The target is a transposase IS200-like domain-containing protein from Pseudomonadota.

Target sequence: MSRYHRAWQPGGTWFFTLNLADRRRSLLTDHVAVLRRVVRQVQQRHPFTVHGWVVLPEHLHCVLELPATDSDFALRWRLIKGHFSRSIPPGEFISLSRRRHGERGIWQRRYWEHRIRNERDYRMHMDYLHFNPVKHGWVTRVRDWPYSTFHRLVAMGVYAEDWGGAMAI

Starting minibinder sequence: MVKLSKSDAKLFVSIYEYLEEMLKNPGEFGRPSPDDPDDPDDDPDDPDPDNPDDVKKFIEKIFDIEKQKKLYEKLKKQLKKQ

The two are predicted to dock like this:
């Protein structure tokens, strides 16, 4: 029997966007080594497969595949956000103390979650996240953004090296 | 301003048009994360994940839709001339 419901498989493949609360800062790229370490630590205890991930100065996008037996991505994000926040030098966040409406730490409270539904949806979200640094004007070529799974995917033959090679101006 | 090659302009245009499909049916493609019982802060200005208008506003904010729309319209004109 054909599985017409592939997009309904337990765990699933998901696209996420997480933003810093203060998007004028560049904390994610300034502390990208901390972010990578925290993500690996959480991944060891709560496995997931990274299909794509791009880190911008104040937000990130990723496509993650979750195991059917442990698909709690809310727990994973809570741990990642919490460990990252605790690992950042305290002086950078003294002004981010509690506010009315309950703002905390350095992250926007809500992230965007989208379950990948099909091959077109997957490709569009993968292209979106990898093209994002060019779209925002940080670089003129996708290959020039270091905080990206693009380079690994080029090595795997998924993208051509010059994919997204826009010229500035 | 970034000038995009013809192929990159087509890429951006196709990505933006897909985002526009999401805006027509925002709850079908995704949502703001729901309330987390381990995060007790409740902000009345937070989007309601079950309200389509709130979800649309959230998408517009996190994806910078106004900036992207302006770029999209510029690139569409560029591609028509070519």
């Amino acid at each position: 029997m054909s599985r017409y419901h592939r997009a309904w498989q337990p765990g699933g493949t998901w696209f996420f966007t997480l933003n810093l609360a203060d998007r004028r800062r560049s904390l994610l790229t300034d502390h990208v080594a901390v972010l990578r370490r925290v993500v690996r630590q959480v991944q060891q205890r709560h496995p997931f497969t990274v299909h794509g991930w791009v880190v911008l100065p104040e937000h990130l996008h990723c496509v993650l595949e979750l195991p059917a037996t442990d698909s709690d991505f809310a727990l994973r994000w809570r741990l990642i956000k919490g460990h990252f926040s605790r690992s950042i030098p305290p002086g950078e966040f003294i002004s981010l103390s509690r506010r009315r409406h309950g703002e905390r730490g350095i992250w926007q409270r809500r992230y965007w979650e989208h379950r990948i539904r099909n091959e077109r949806d997957y490709r569009m979200h993968m292209d979106y996240l990898h093209f994002n640094p060019v779209k925002h004007g940080w670089v003129t070529r996708v290959r020039d953004w270091p905080y990206s799974t693009f380079h690994r995917l080029v090595a795997m033959g998924v993208y051509a090296e010059d994919w997204g090679g826009a010229m500035a101006i | 301003m970034v000038k995009l090659s013809k192929s990159d302009a087509k890429l951006f245009v196709s990505i933006y048009e897909y985002l526009e499909e999401m805006l027509k049916n925002p709850g079908e493609f995704g949502r703001p994360s729901p309330d987390d019982p381990d995060d007790p802060d409740d902000d009345p200005d937070d989007p309601d994940p079950d309200n389509p208008d709130d979800v649309k506003k959230f998408i517009e904010k996190i994806f910078d839709i106004e900036k992207q729309k302006k770029l999209y319209e510029k690139l569409k004109k560029q591609l028509k001339k070519q």

All structures and outcomes here are computed rather than measured, with each effect judged by comparing predicted interfaces.

The first variant, I15Y+D43N+D45N, ranks lower than the starting design. In the binder's first helix, I15 lies against target M124, D127 and Y128. Tyrosine leaves D127 and hydrogen-bonds to target H125, while binder Y18 loses its packing against target R120 and D121. The larger ring may displace its neighbor, although the two loop edits, which remove negative charges at the edge of the interface, could also contribute.

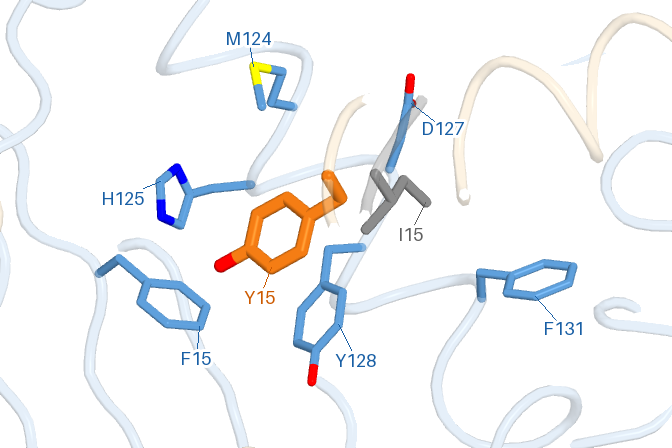
I15Y, with the old side chain gray, the new one orange and target residues blue, including M124, H125, D127 and Y128. Only one of the repeated predictions is pictured each time, with dashes for its possible hydrogen bonds; some don't hold up in repeat predictions, and the text doesn't count them.

S33Y+P49D gives a predicted loss. Binder S33 belongs to a short strand and pairs its backbone with target Y111. Tyrosine keeps that pairing and reaches target F73 and A74, but gives up a backbone hydrogen bond to target R110. Binder D49 gains a salt bridge to R110 as binder P47 loses contact with it. New contacts, then, need not add up to a better interface.

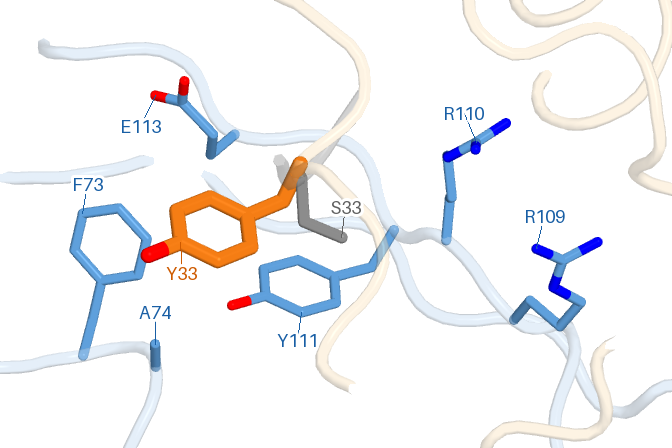
S33Y beside target F73, A74, R110, Y111 and E113.

With R31K+P49K+F63Q+Q68Y, predicted affinity falls sharply. F63, in the binder's second helix, rests on target F15, W112 and Y128, whereas glutamine finds no stable partner. Binder position 68 lets go of target K135, K31 lacks arginine's salt bridge to target E113, and the binder shifts. Putting a polar side chain at an aromatic patch is a plausible cause, but these edits cannot be separated.

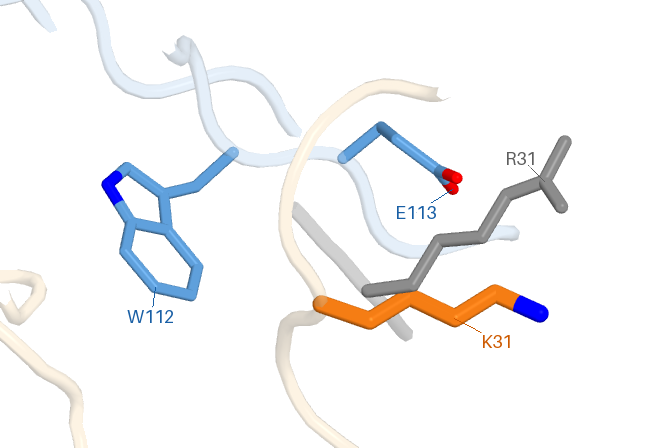
R31K with target W112 and E113.

L11I+D41Y is computed to be favorable and becomes the best design so far. In the first helix, I11 keeps leucine's hydrophobic contacts with target F131 and W163 but no longer touches D127. In the binder's acidic loop, Y41 loses a backbone hydrogen bond to target R109 and only grazes R110, while binder S33 gains a hydrogen bond to target E113. These exchanges do not clearly explain the gain.

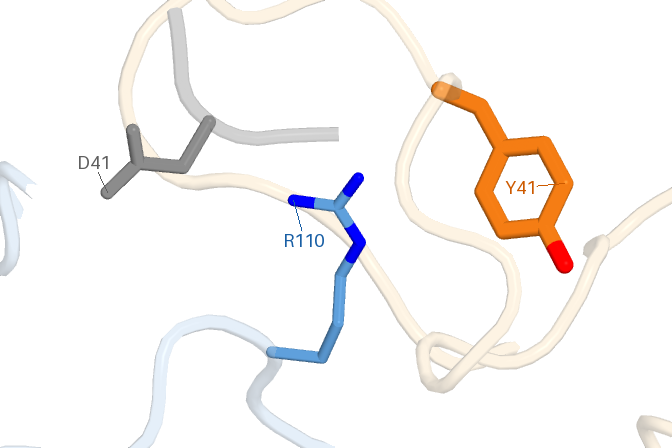
D41Y near target R110, with the old binder laid onto the new pose.

Y18T+P32A brings a large predicted loss. Binder Y18 extends from the first helix across target R120, D121 and M124, hydrogen-bonding to D121. The shorter threonine reaches only M124. In the binder's strand, alanine gives up proline's packing against target W112, though its backbone bonds to R110. Salt bridges to target R78, E113 and R120 also disappear. Both edits remove a ring from the interface, and either could be costly.

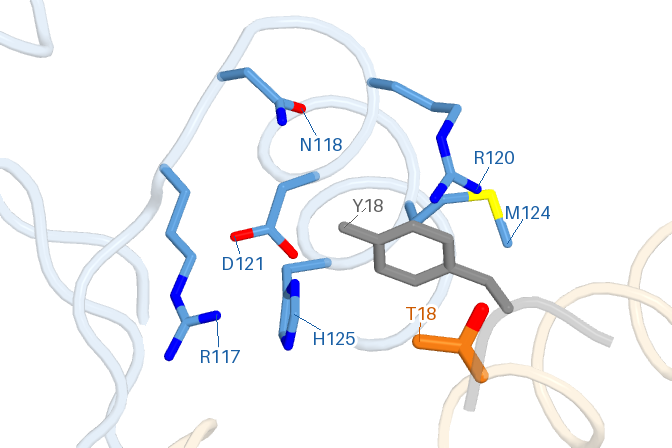
Y18T facing target R120, D121, M124 and H125.

The variant F29T+S33F+F58R ranks far lower. Before these edits, binder F29 lies against target H114, and binder F58 against target R110, Y111 and W112. Afterward the binder cannot be placed reliably, so its new contacts are unknown. Removing those aromatic rings, crowding the strand and bringing a positive charge toward R110 are all possible causes.

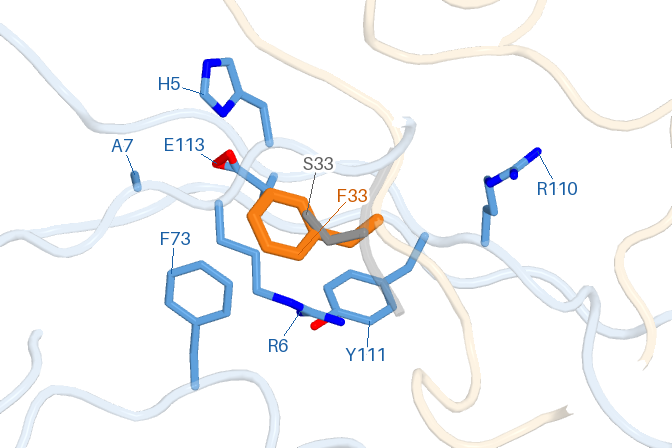
S33F with target F73, R110, Y111 and E113.

Predicted affinity falls with Y18Q+F58N+K61Y. Binder Q18 still touches target R120 and M124 but lacks the hydrogen bond to D121. In the second helix, N58 retains only target W112 from the surface that phenylalanine covers. Binder Y61 adds hydrogen bonds to target R23 and Q108, and the pose changes. Those additions apparently fail to make up for replacing well-seated rings with amides.

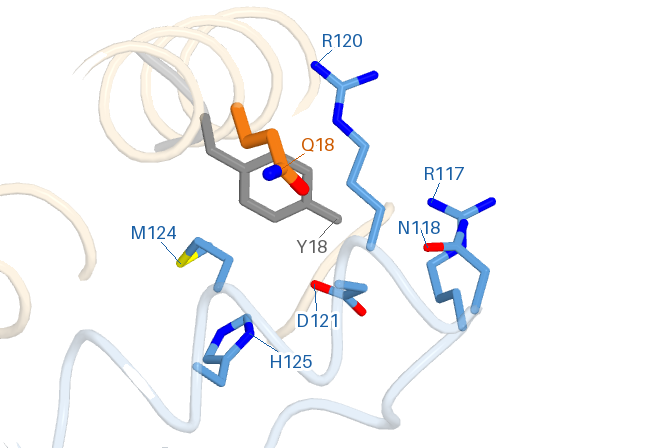
Y18Q beside target R120, D121 and M124.

S33L+P34F+D35V is computed to be unfavorable. In the best design so far, binder loop residue D35 sits among target W77, R78, K81 and Y111 and forms a salt bridge with K81. Valine keeps the packing but cannot pair with the charge, and binder D36 loses its bridge to R78. Binder L33 and F34 add contacts with target F73 and R109, respectively. This basic surface may reward complementary charge more than hydrophobic bulk.

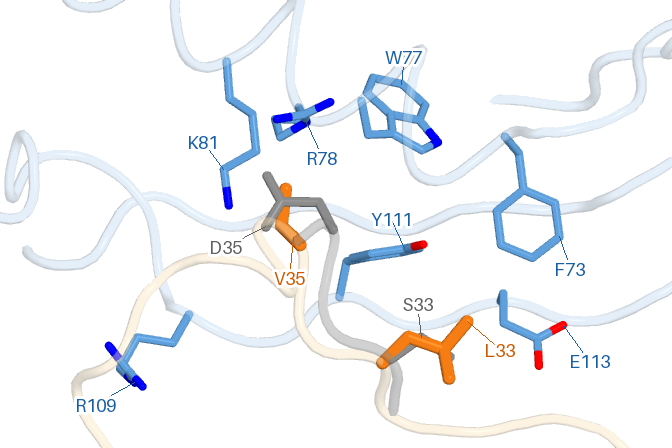
D35V and S33L among target F73, W77, R78, K81 and Y111.

For S33K+D35Q+Q68K, the predicted loss is large. Binder Q35 touches target K81 without a salt bridge and leaves W77, R78 and Y111. Binder K33 preserves the strand pairing, while K68 stays against target K135, now placing like charges together. Every edit makes the binder more positive, which probably suits these arginine- and lysine-rich surroundings poorly.

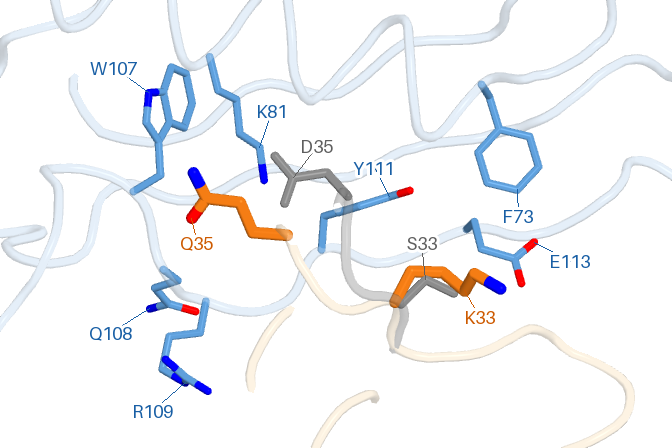
D35Q and S33K with target F73, K81, R109, Y111 and E113.

I15F+P34L+V55T leaves predicted affinity essentially unchanged and is not carried forward. Like tyrosine earlier, phenylalanine at binder position 15 trades target D127 for H125, and binder Y18 again loses its packing against target R120 and D121. Binder L34 adds contact with target R109, and T55 stays on target W112. Gains and losses may cancel, but the repeated pattern suggests that a ring at 15 disturbs Y18.

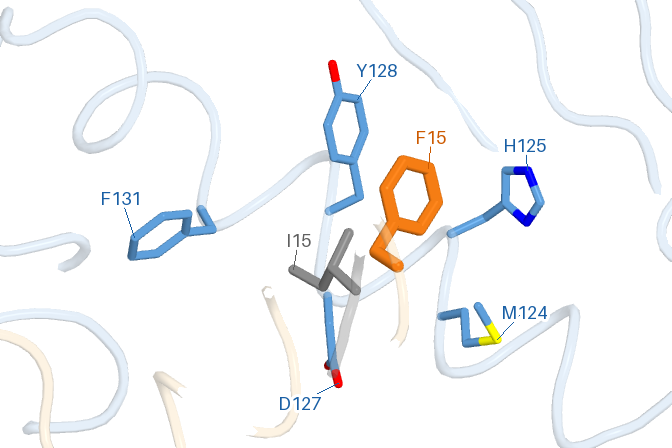
I15F against target M124, H125, D127 and Y128.

S7Y+F12W+Y18R is computed to be strongly unfavorable. All three edits lie in the binder's first helix. Y7 gains contact with target W163, and W12 keeps phenylalanine's partners, target F131 and K135. Binder R18 forms a salt bridge with target D121 but also comes close to target R120. Repulsion there may outweigh the attraction, a reason to check the neighbors of any promising charge pair.

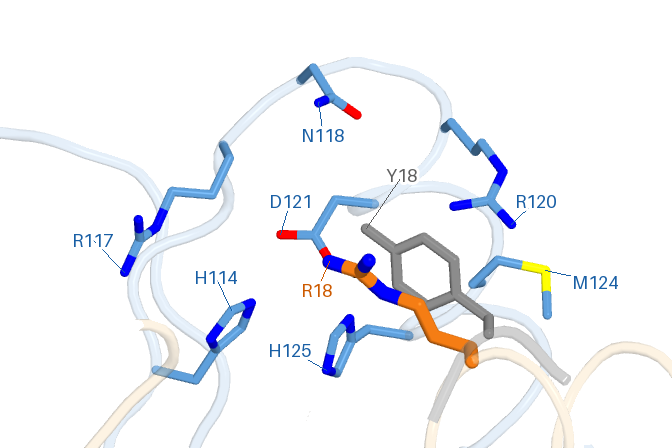
Y18R near target R117, R120, D121 and M124.

Predicted affinity rises with L4Y+P34T+Q68F, making this the best design so far. Near the binder's N terminus, L4 only brushes target F131, whereas tyrosine settles against it. Binder F68 keeps glutamine's contact with target K135 and extends to H136. Binder T34 sits more loosely by target R110 than proline does, while binder P32 picks up that contact. Better coverage of the target helix bearing F131 and K135 could explain the gain, though no edit is tested alone.

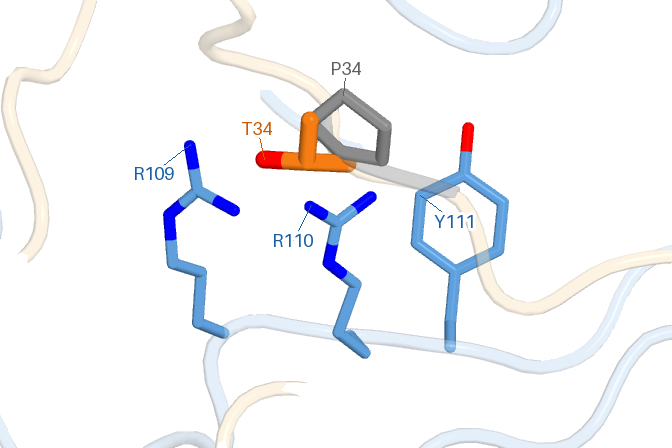
P34T beside target R109, R110 and Y111.

S14T+G27L+R31K+F63M yields a predicted gain, and all four edits are carried forward. Threonine's extra methyl group gives binder position 14 fuller contact with target M124. Binder M63 leaves target W112 but stays on F15 and Y128, and its backbone hydrogen bond moves from target K135 to Y128. Unlike glutamine, methionine offers this aromatic patch a nonpolar side chain. Binder K31 keeps the backbone pairing with target E113, and L27 has no lasting contact. R31K also appears in an earlier large loss, so a group's outcome says little about each member.

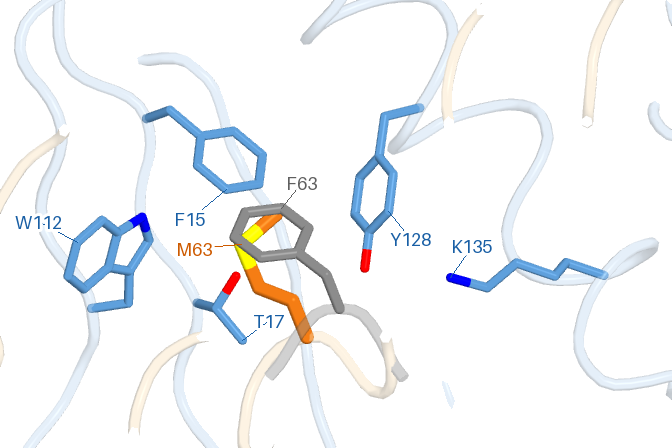
F63M among target F15, T17, W112, Y128 and K135.

S33D+F58W+I62L+F68E ranks level with the best design so far and is set aside. Binder W58 covers the same target residues as phenylalanine, R110, Y111 and W112, while L62 keeps target T17, N19 and W112 but loses Y111. Binder E68 gains a salt bridge to target K135, whereas D33 replaces a hydrogen bond to target E113 with a close approach of negative charges. The hydrophobic swaps seem tolerated, and the charge effects may offset each other.

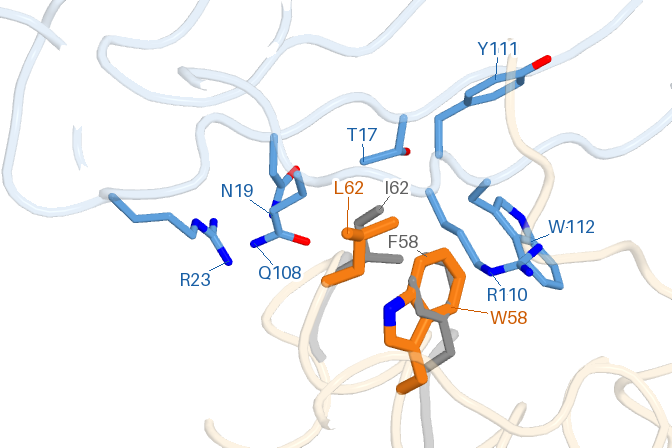
I62L and F58W with target T17, N19, R110, Y111 and W112.

Y18F+I59K+K61M produces a predicted loss. Binder F18 keeps the ring packing against target R120, D121 and M124, but without a hydroxyl it cannot hydrogen-bond to D121. In the second helix, K59 puts a charged side chain where isoleucine meets target W112, and M61 makes only glancing contacts. The missing hydrogen bond fits the earlier threonine and glutamine results, although the lysine may share responsibility.

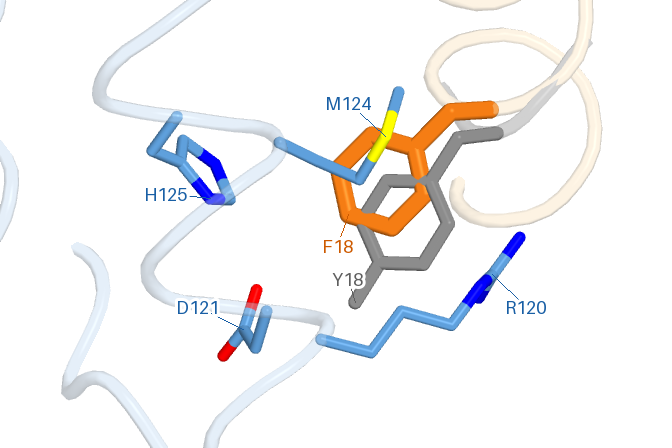
Y18F facing target R120, D121, M124 and H125.

M1S+Y4F+F12I+Y18H is computed to be neutral and is not kept. Binder H18 hydrogen-bonds to both target R120 and D121 and still touches M124, so histidine may stand in for tyrosine as a polar ring. Binder F4 spreads from target F131 onto V134 and the G164 to A166 loop. The smaller I12 keeps target F131 but loses K135, and binder S1 hardly engages the target.

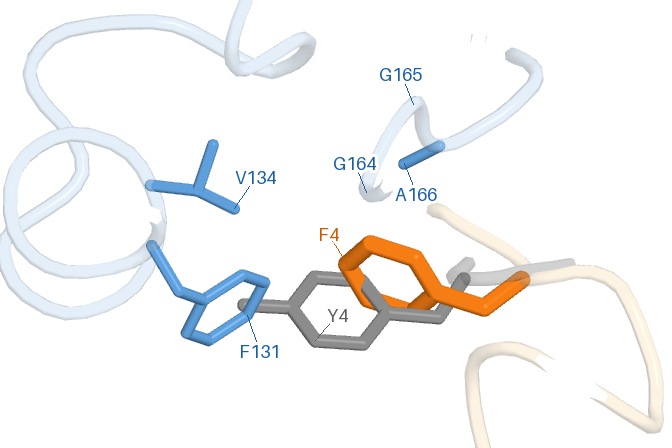
Y4F near target F131, V134, G164, G165 and A166, with the old binder laid onto the new pose.

The best design overall carries L4Y+L11I+S14T+G27L+R31K+P34T+D41Y+F63M+Q68F. It ranks far higher than the starting design, and its interface is predicted with confidence.

Final sequence: MVKYSKSDAKIFVTIYEYLEEMLKNPLEFGKPSTDDPDDPYDDPDDPDPDNPDDVKKFIEKIMDIEKFKKLYEKLKKQLKKQ

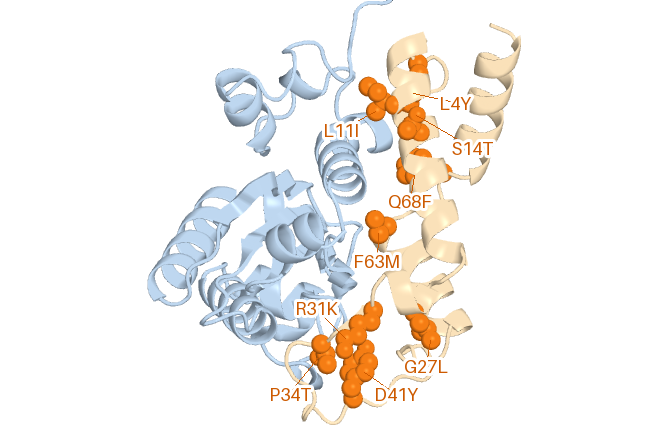
The final complex, with the target pale blue, the binder pale orange and side chains that differ from the start as orange spheres.

The predictions favor a binder with two hydrophobic helix faces, a paired strand and an acidic loop, though each preference is inferred from grouped edits. In and just before the first helix, binder positions 4, 11 and 12 call for aromatic or aliphatic side chains around target F131, and compact ones at 14 and 15 suit target M124. Binder position 18 does best with a ring that hydrogen-bonds to target D121, either tyrosine or perhaps histidine. The second helix favors an aromatic residue at 58 and nonpolar ones at 59, 62 and 63, covering target F15, W112 and Y128. Phenylalanine or possibly glutamate at binder position 68 suits target K135.

Binder residues 31 to 33 should keep their backbone pairing with target Y111 and E113, with a small side chain at 33. In the loop that follows, binder D35 and D46 complement target K81 and R110. On the binder, the predictions argue against bulky residues at 33, removing the charge at 35, rings at 15 that displace Y18, polar replacements at 58 or 63, and new positive charges beside target R110, R120 or K135.